The target is the large ribosomal subunit protein uL22 from Myxococcia.

Target sequence: MTEQKKPKREKAKAEARKQARQDGPVTARLQAARISARKVRVLADVVRGMPVGEAITVLSFQQRAGAPLLQRVLHSAVANADQRKLDIDQLVVADVQIDKAGVMRRHLPRAHGRATPIRKQLAHITVKLAAPAAE

Starting minibinder sequence: SDDDEQIEVYIEILLFYKKKGDELMFEYNFRRFKRFFKRRRERRGGEDEEEDKEILESILNHN

Modelled complex:
């Protein structure tokens, strides 16, 4: 009977990538969200540095359009942290990065077949969770 | 970012915890709001200190 073993090099590579992720911040992204970077940045600046649970709580009662989007990214980051078996209670929102992701072009139908372009801004939202900094 | 909108967000958070009676989270967020005002004054060359104090006092006296 021949035992089939996983290649030790492949297992070691997978373990090293897993360990590197466990040593770094927990990241989640939402690409090309249908919101302007400015509107999300207001909320991002307020919640940056908060414990992740508190950030989710305060976003839950905000009525601003970026709140559900930022909250969705935070939930994804919490899920990623949970997969790494990290203690969520020890994590803060270490970084929130908002980048412009271009514009979504929309056209209104018009007489004579011409369209009027309407530009809707898009944003990339990146969240990083980590243990609080000593500072 | 728009300082006026951030001020509104902080006020909403602080009044939420004040109404809830959560003194620990009120104090935590109050300290964060004071740091926000400090950074704002540094960007503006020290202007608005009296306005900042008025806003903070209004929150403390809110019923």
């Amino acid at each position: 009977m021949t035992e089939q073993k996983k290649p030790k090099r492949e297992k070691a590579k997978a373990e090293a990538r897993k360990q590197a992720r466990q040593d770094g911040p927990v990241t989640a992204r939402l690409q090309a969200a249908r919101i302007s970077a400015r509107k999300v940045r207001v909320l991002a600046d307020v919640v940056r540095g908060m414990p992740v649970g508190e950030a989710i709580t305060v976003l839950s009662f905000q009525q601003r359009a970026g709140a559900p989007l930022l909250q969705r990214v935070l939930h994804s980051a919490v899920a990623n942290a949970d997969q790494r078996k990290l203690d969520i209670d020890q994590l803060v929102v270490a970084d929130v990065q908002i980048d412009k992701a271009g514009v979504m072009r929309r056209h209104l139908p018009r007489a004579h077949g011409r369209a009027t372009p309407i530009r809707k801004q898009l944003a990339h939202i990146t969240v990083k969770l980590a243990a609080p900094a000593a500072e | 970012s728009d300082d006026d909108e951030q001020i509104e967000v902080y006020i909403e958070i602080l009044l939420f915890y004040k109404k809830k009676g959560d003194e620990l989270m009120f104090e935590y967020n109050f300290r964060r709001f004071k740091r926000f005002f400090k950074r704002r004054r540094e960007r503006r060359g020290g202007e608005d200190e009296e306005e900042d104090k008025e806003i903070l006092e209004s929150i403390l006296n809110h019923n």

Every structure and every effect on binding described here comes from computation, so each is a plausible estimate and none is a measurement.

## R32E

How does R32E look for predicted binding? Very poor: binding deteriorates sharply. In the parent sequence, R32 on the binder's second helix hydrogen-bonds to the backbone of the target's V46 and R48, where a helix runs into a loop, and rests against the target's M50. With glutamate here, the binder cannot be placed reliably. Arginine can donate hydrogen bonds to backbone carbonyls, whereas a carboxylate would probably be repelled by them. R32 stays.

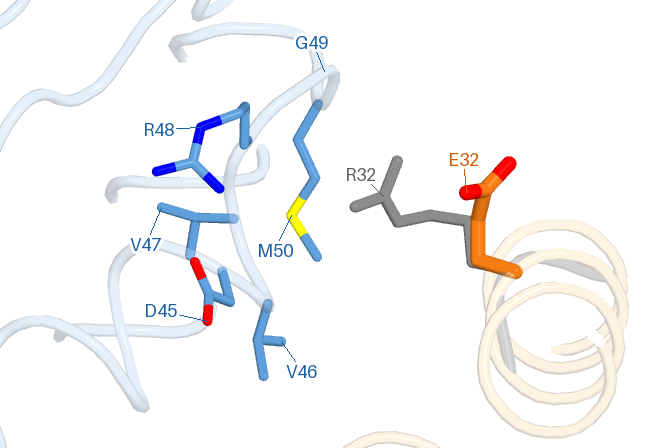
R32E laid onto the parent's pose near target V46, R48 and M50, with the old side chain in gray, the new one in orange and target residues in blue. Dashes in these pictures mark polar contacts in a single prediction; the text goes by what most predictions agree on, which may be fewer bonds.

## F16K

What is the predicted effect of F16K on binding? Strongly negative. F16, on the binder's first helix, lies against the target's F61, and the lysine variant has no dependable bound arrangement. The change both removes a ring and adds a positive charge opposite an arginine-rich target, and this variant alone cannot separate the two effects. The parent sequence is retained.

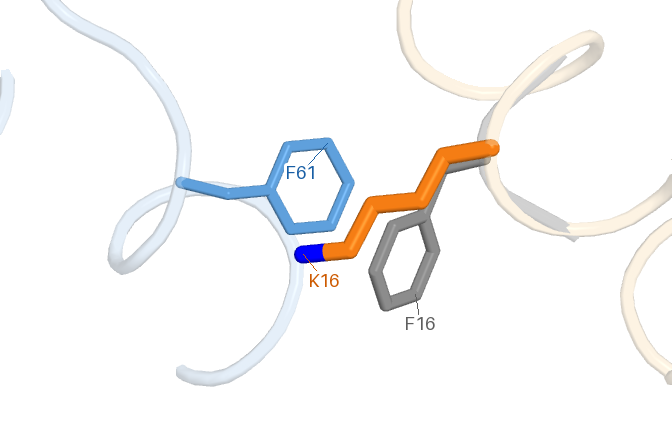
F16K overlaid on the parent's pose, beside target F61.

## R32F

Might the R32F variant be expected to bind the target more poorly? Yes, much poorer binding is expected. Phenylalanine could in principle take over the binder arginine's nonpolar contact with target M50, but its ring offers no hydrogen bonds to the backbone of target V46 and R48. No convincing complex emerges, which suggests that bulk alone is insufficient. The change is dropped.

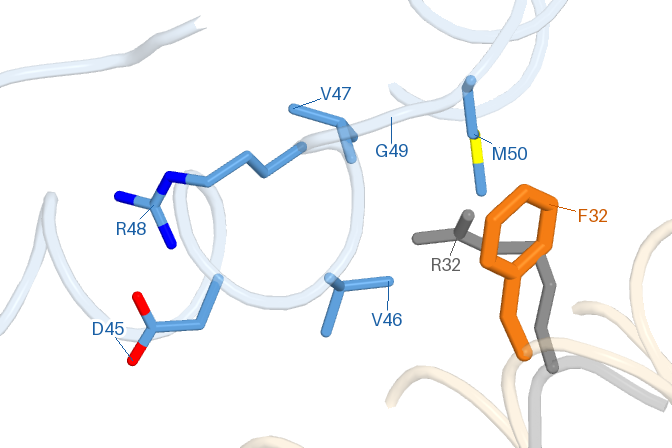
R32F set onto the parent's pose, near target V46, R48 and M50.

## R32N

What is the outlook for binding with R32N? Bleak, with a large predicted loss and no settled position for the binder. Asparagine can donate hydrogen bonds, but it is uncharged and far shorter than arginine. It probably cannot span the distance to the backbone of target V46 and R48 or cover target M50. The binder keeps R32.

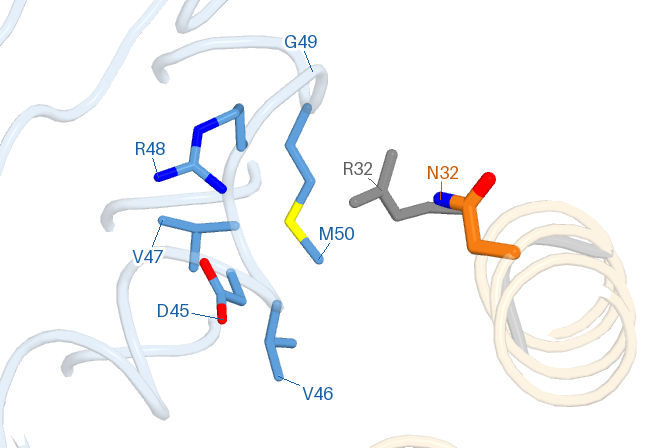
R32N superimposed on the parent's pose, with target residues D45 through M50.

## D3E

What does D3E do to predicted binding? Little. Neither aspartate nor glutamate at this spot near the start of the binder's first helix keeps in contact with the target, and the charge is conserved. The binder's Q6 does gain a hydrogen bond to target D45, but with no evident benefit. The parent sequence stands.

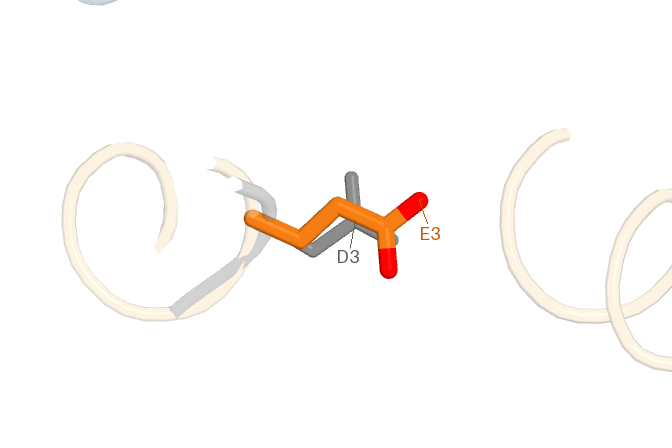
D3E, with no target residue close enough to be drawn.

## E8D

Should we expect the E8D variant to bind more weakly? Yes, far more weakly. E8, on the binder's first helix, forms a salt bridge with R64 in a target loop, while D8 only grazes that arginine. Aspartate has the same charge but is one methylene shorter, so the likely problem is reach. Its lower preference for helices may add to the cost. E8 remains.

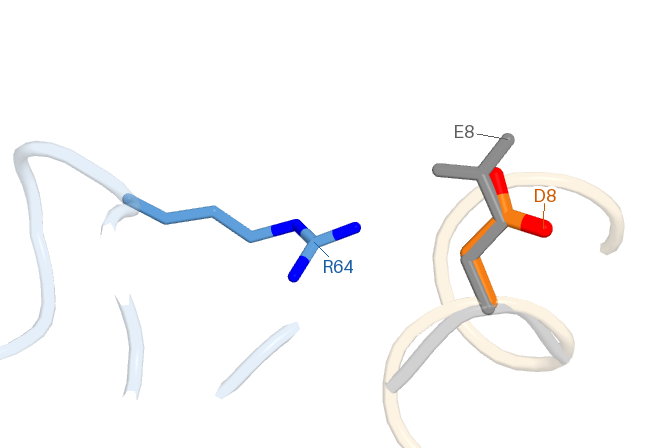
E8D beside target R64.

## R32L

How does predicted binding fare with R32L? Very badly. Leucine suits a helix and might suit the target's M50, but it cannot reproduce the binder arginine's hydrogen bonds to the backbone of target V46 and R48. The variant's placement on the target becomes uncertain. As with phenylalanine, a purely nonpolar side chain seems inadequate here, and the change is discarded.

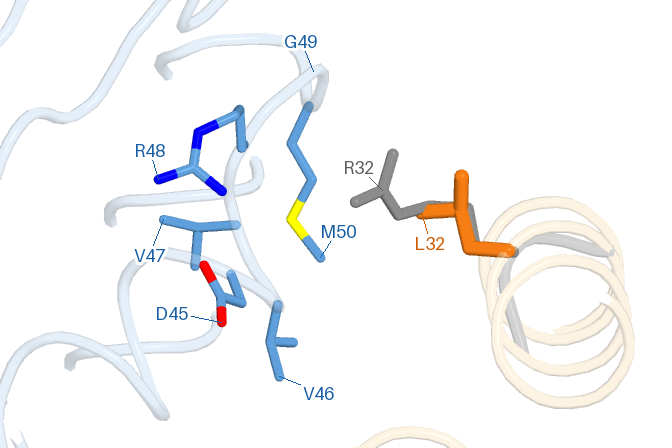
R32L laid onto the parent's pose, near target V46, R48 and M50.

## Q6I

What is the predicted effect of Q6I on binding to the target? Positive. Q6, on the binder's first helix, sits against the target's V42 and V46. Isoleucine keeps the contact with V42 and leans on target D45 in place of V46. A branched hydrocarbon is plausibly a better neighbor for V42 than a polar amide, which is costly to shield from water. The Q6I variant becomes the parent sequence.

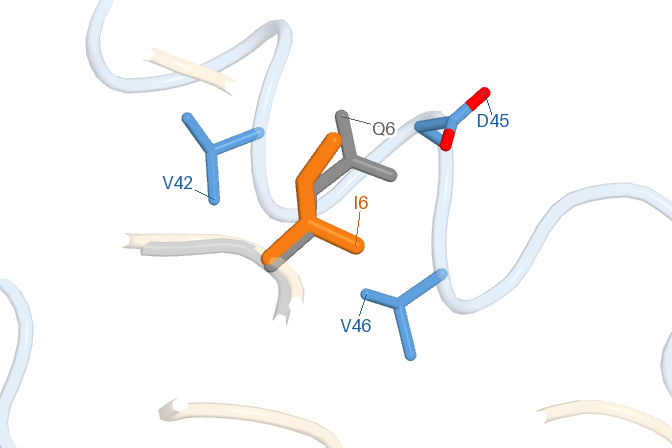
Q6I alongside target V42, D45 and V46.

## I6V

Might the I6V variant be expected to bind more poorly? No; binding should be similar. The binder's I6 touches target V42 and D45, and the smaller valine touches only V42. That suggests the nonpolar contact with V42 is what matters at this position, with D45 contributing little. With nothing gained, I6 stays.

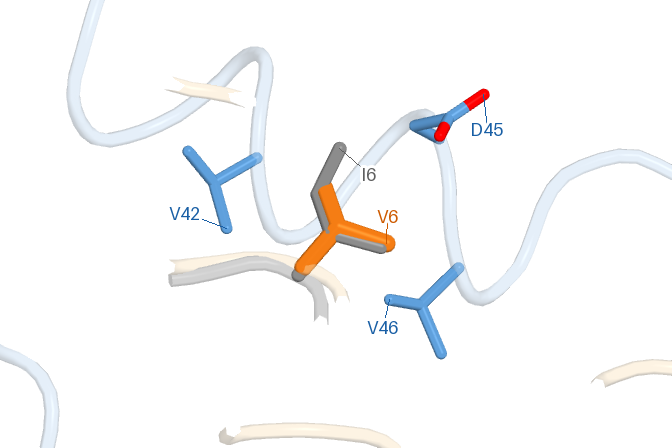
I6V near target V42, D45 and V46.

## F16W

How does F16W look for binding? Unremarkable, with predicted binding essentially unchanged. Tryptophan at binder position 16 meets the target's F61 just as phenylalanine does. There is evidently room for the larger ring, but it finds no additional partner. The parent sequence keeps F16.

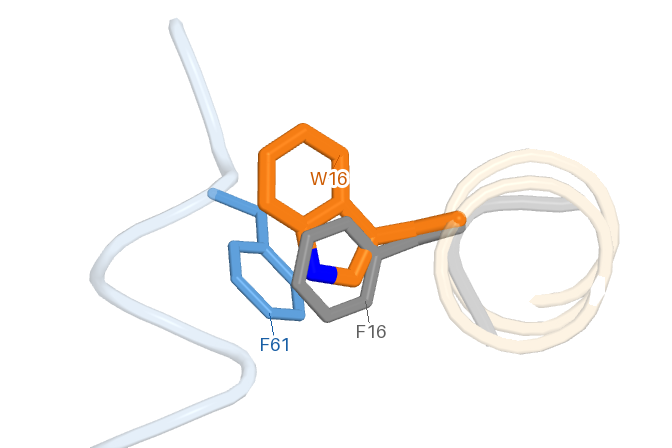
F16W next to target F61.

## N63Q

What effect is N63Q predicted to have on binding? A neutral one. This is the binder's last residue, in a loop, and neither amide makes a lasting contact with the target. Lengthening it by a methylene leaves the interface with nothing new, and the change is not adopted.

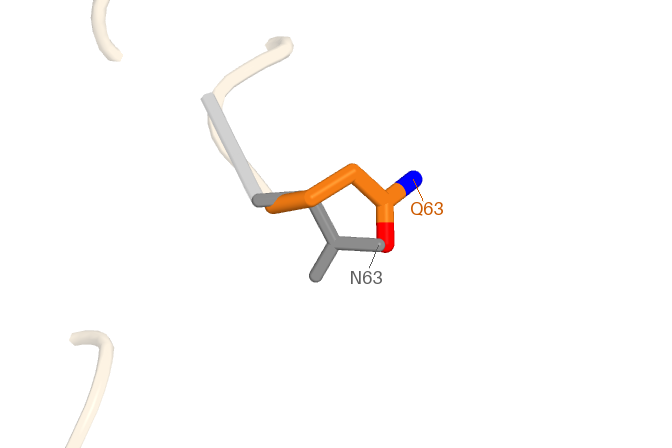
N63Q, with no target residue near enough to show.

## S1E

Is poorer binding expected from the S1E variant? Yes, it should bind less well. In the current parent sequence, the binder's first residue only brushes the target's R38, and glutamate does no more, forming no salt bridge despite its opposite charge. The contacts do not explain the loss. S1 is kept.

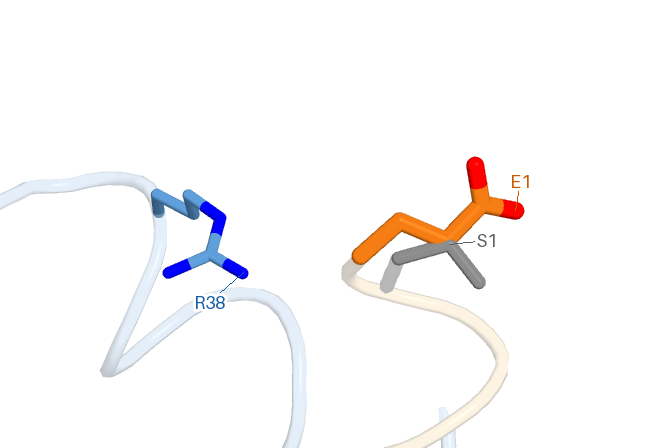
S1E near target R38.

## F16E

What is the outlook for binding with F16E? Promising: predicted binding improves. Glutamate at binder position 16 still lies against the target's F61, presumably through its methylene groups. Its neighbors also gain contacts: the binder's Y17 now reaches target V58 and F61, and the binder's K20 reaches F61.

So a ring is not required here. Removing it may let these neighbors settle closer, but room alone would not explain why lysine fares so badly, albeit in an earlier parent sequence. Charge may be the difference. Glutamate complements a generally basic target and could pair with the binder's own K20 one helical turn away, whereas lysine would be repelled by both, and the two neutral rings would fall in between. The variant, carrying Q6I and F16E, becomes the parent sequence.

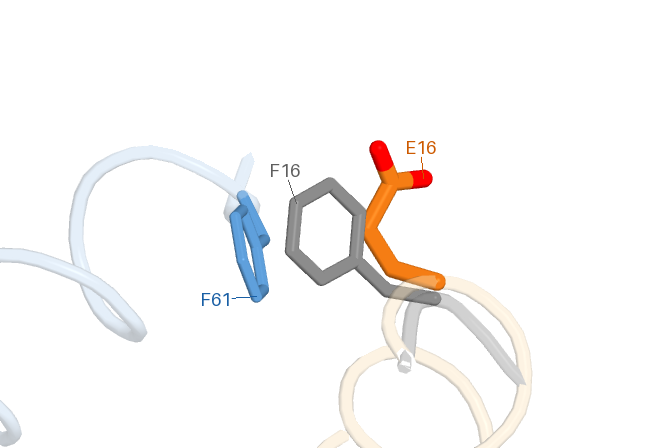
F16E beside target F61.

## I6V with E16 present

What is the predicted effect of I6V in this new parent sequence? Neutral. Once again, valine on the binder holds on to target V42 and gives up target D45. The result matches the one with F16 present, supporting the idea that either branched side chain serves V42 adequately. I6 is carried forward.

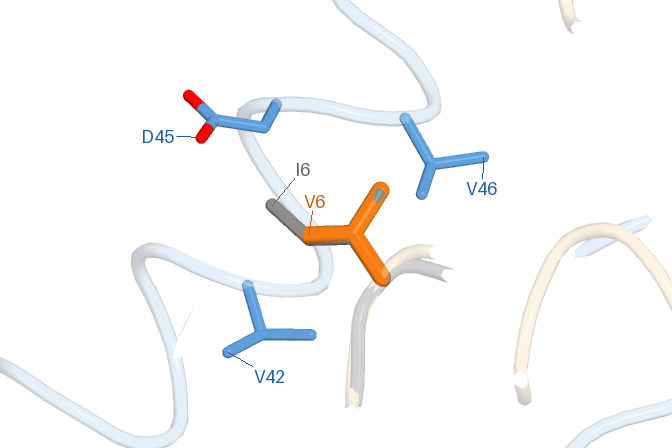
I6V with target V42, D45 and V46.

## S58G

Might the S58G variant be expected to bind more weakly? No; it should bind about as well. Position 58 is on the binder's third helix and has no persistent contact with the target as either serine or glycine. Glycine tends to destabilize helices, but no such cost shows in the binding prediction. The parent sequence is unchanged.

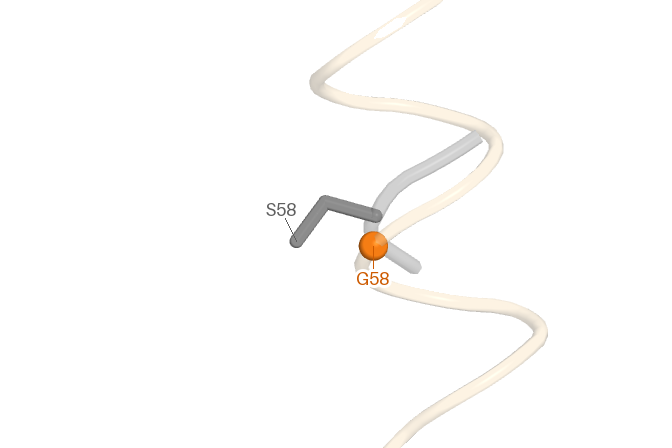
S58G, with no target residue within drawing range.

## I13D

How does I13D look for predicted binding? Very poor, with a steep decline. I13, on the binder's first helix, nestles against the target's V58, and with aspartate there the complex has no trustworthy arrangement. The change probably forces a charge into a nonpolar patch where it loses water and finds no partner. An acid's value thus seems to depend on its exact location: position 16 is just one turn away. I13 stays.

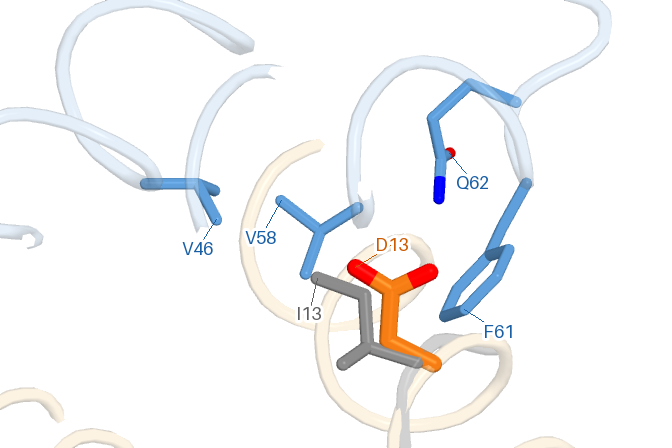
I13D overlaid on the parent's pose, among target V46, V58, F61 and Q62.

## R32L with I6 and E16 present

What is the predicted effect of R32L now that the parent sequence carries Q6I and F16E? Strongly negative. The binder's R32 still hydrogen-bonds to the backbone of target V46 and R48 and lies against target M50, and leucine again leaves the binder without a well-defined placement. The gains on the first helix apparently cannot make up for losing this anchor on the second. R32 is retained.

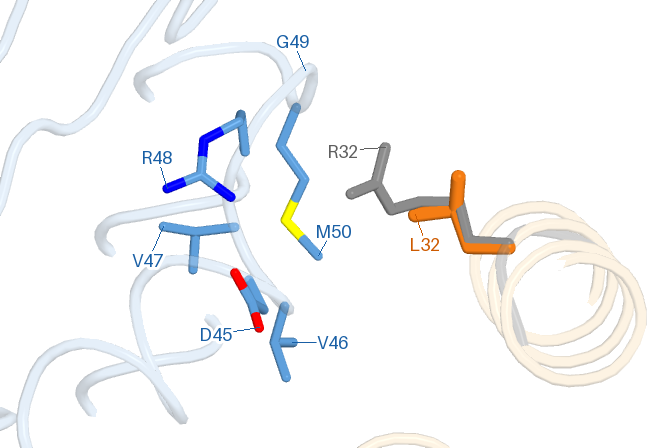
R32L superimposed on the parent's pose, with target residues D45 through M50.

## V9L

Would the V9L variant be expected to bind more poorly? Yes, poorer binding is predicted. V9, on the binder's first helix, fits against target L43, V46 and R64. Leucine keeps those partners and extends to target V42 and Q62, but other contacts shift. The binder's I6 moves from target V42 to V46, and the binder's M25 loses touch with target E54. The larger side chain probably nudges the binder out of its preferred seat, so touching more residues need not mean a better fit. V9 stays.

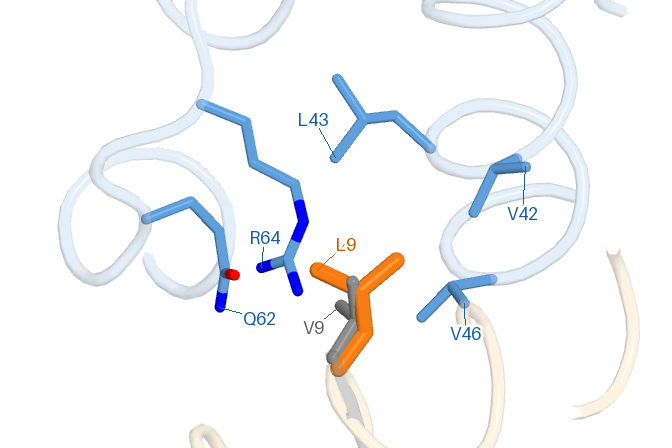
V9L among target V42, L43, V46, Q62 and R64.

## What the predictions favor

The best design carries Q6I and F16E. It is predicted to bind far better than the starting sequence, and its interface is modelled with confidence.

Final sequence: SDDDEIIEVYIEILLEYKKKGDELMFEYNFRRFKRFFKRRRERRGGEDEEEDKEILESILNHN

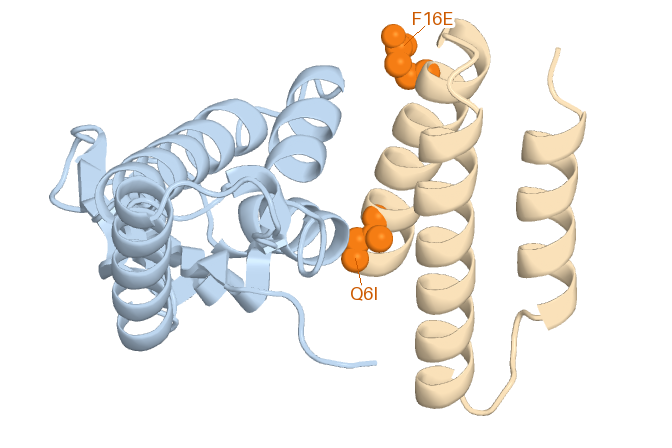
The whole final complex, with the target in pale blue, the binder in pale orange and the side chains that differ from the start as orange spheres.

The predictions favor a first helix that presents nonpolar side chains to the target's V42, L43, V46 and V58. On the binder, that means isoleucine or valine at position 6, a compact valine at 9 and isoleucine at 13, with Y10 also meeting target V46.

Acidic binder residues flank this strip. D2 and E5 pair with target R38, while E8 and E12 pair with target R64, and position 8 appears to need glutamate's full length. Beside target F61, glutamate is the most favored of the residues tried at binder position 16, with the binder's Y17 and K20 sharing that surface.

On the binder's second helix, the predictions strongly favor arginine at 32, which reaches the backbone of target V46 and R48 and covers target M50. Target E54 takes hydrogen bonds from the binder's Y17 and N29 and touches its M25, though these positions are not tested by any change.

The changes to avoid are an acidic, short polar or nonpolar replacement for the binder's R32, lysine at 16, aspartate at 8 or 13, and, less severely, leucine at 9 or glutamate at 1. The changes tried away from the interface, at binder positions 3, 58 and 63, offer no predicted gain.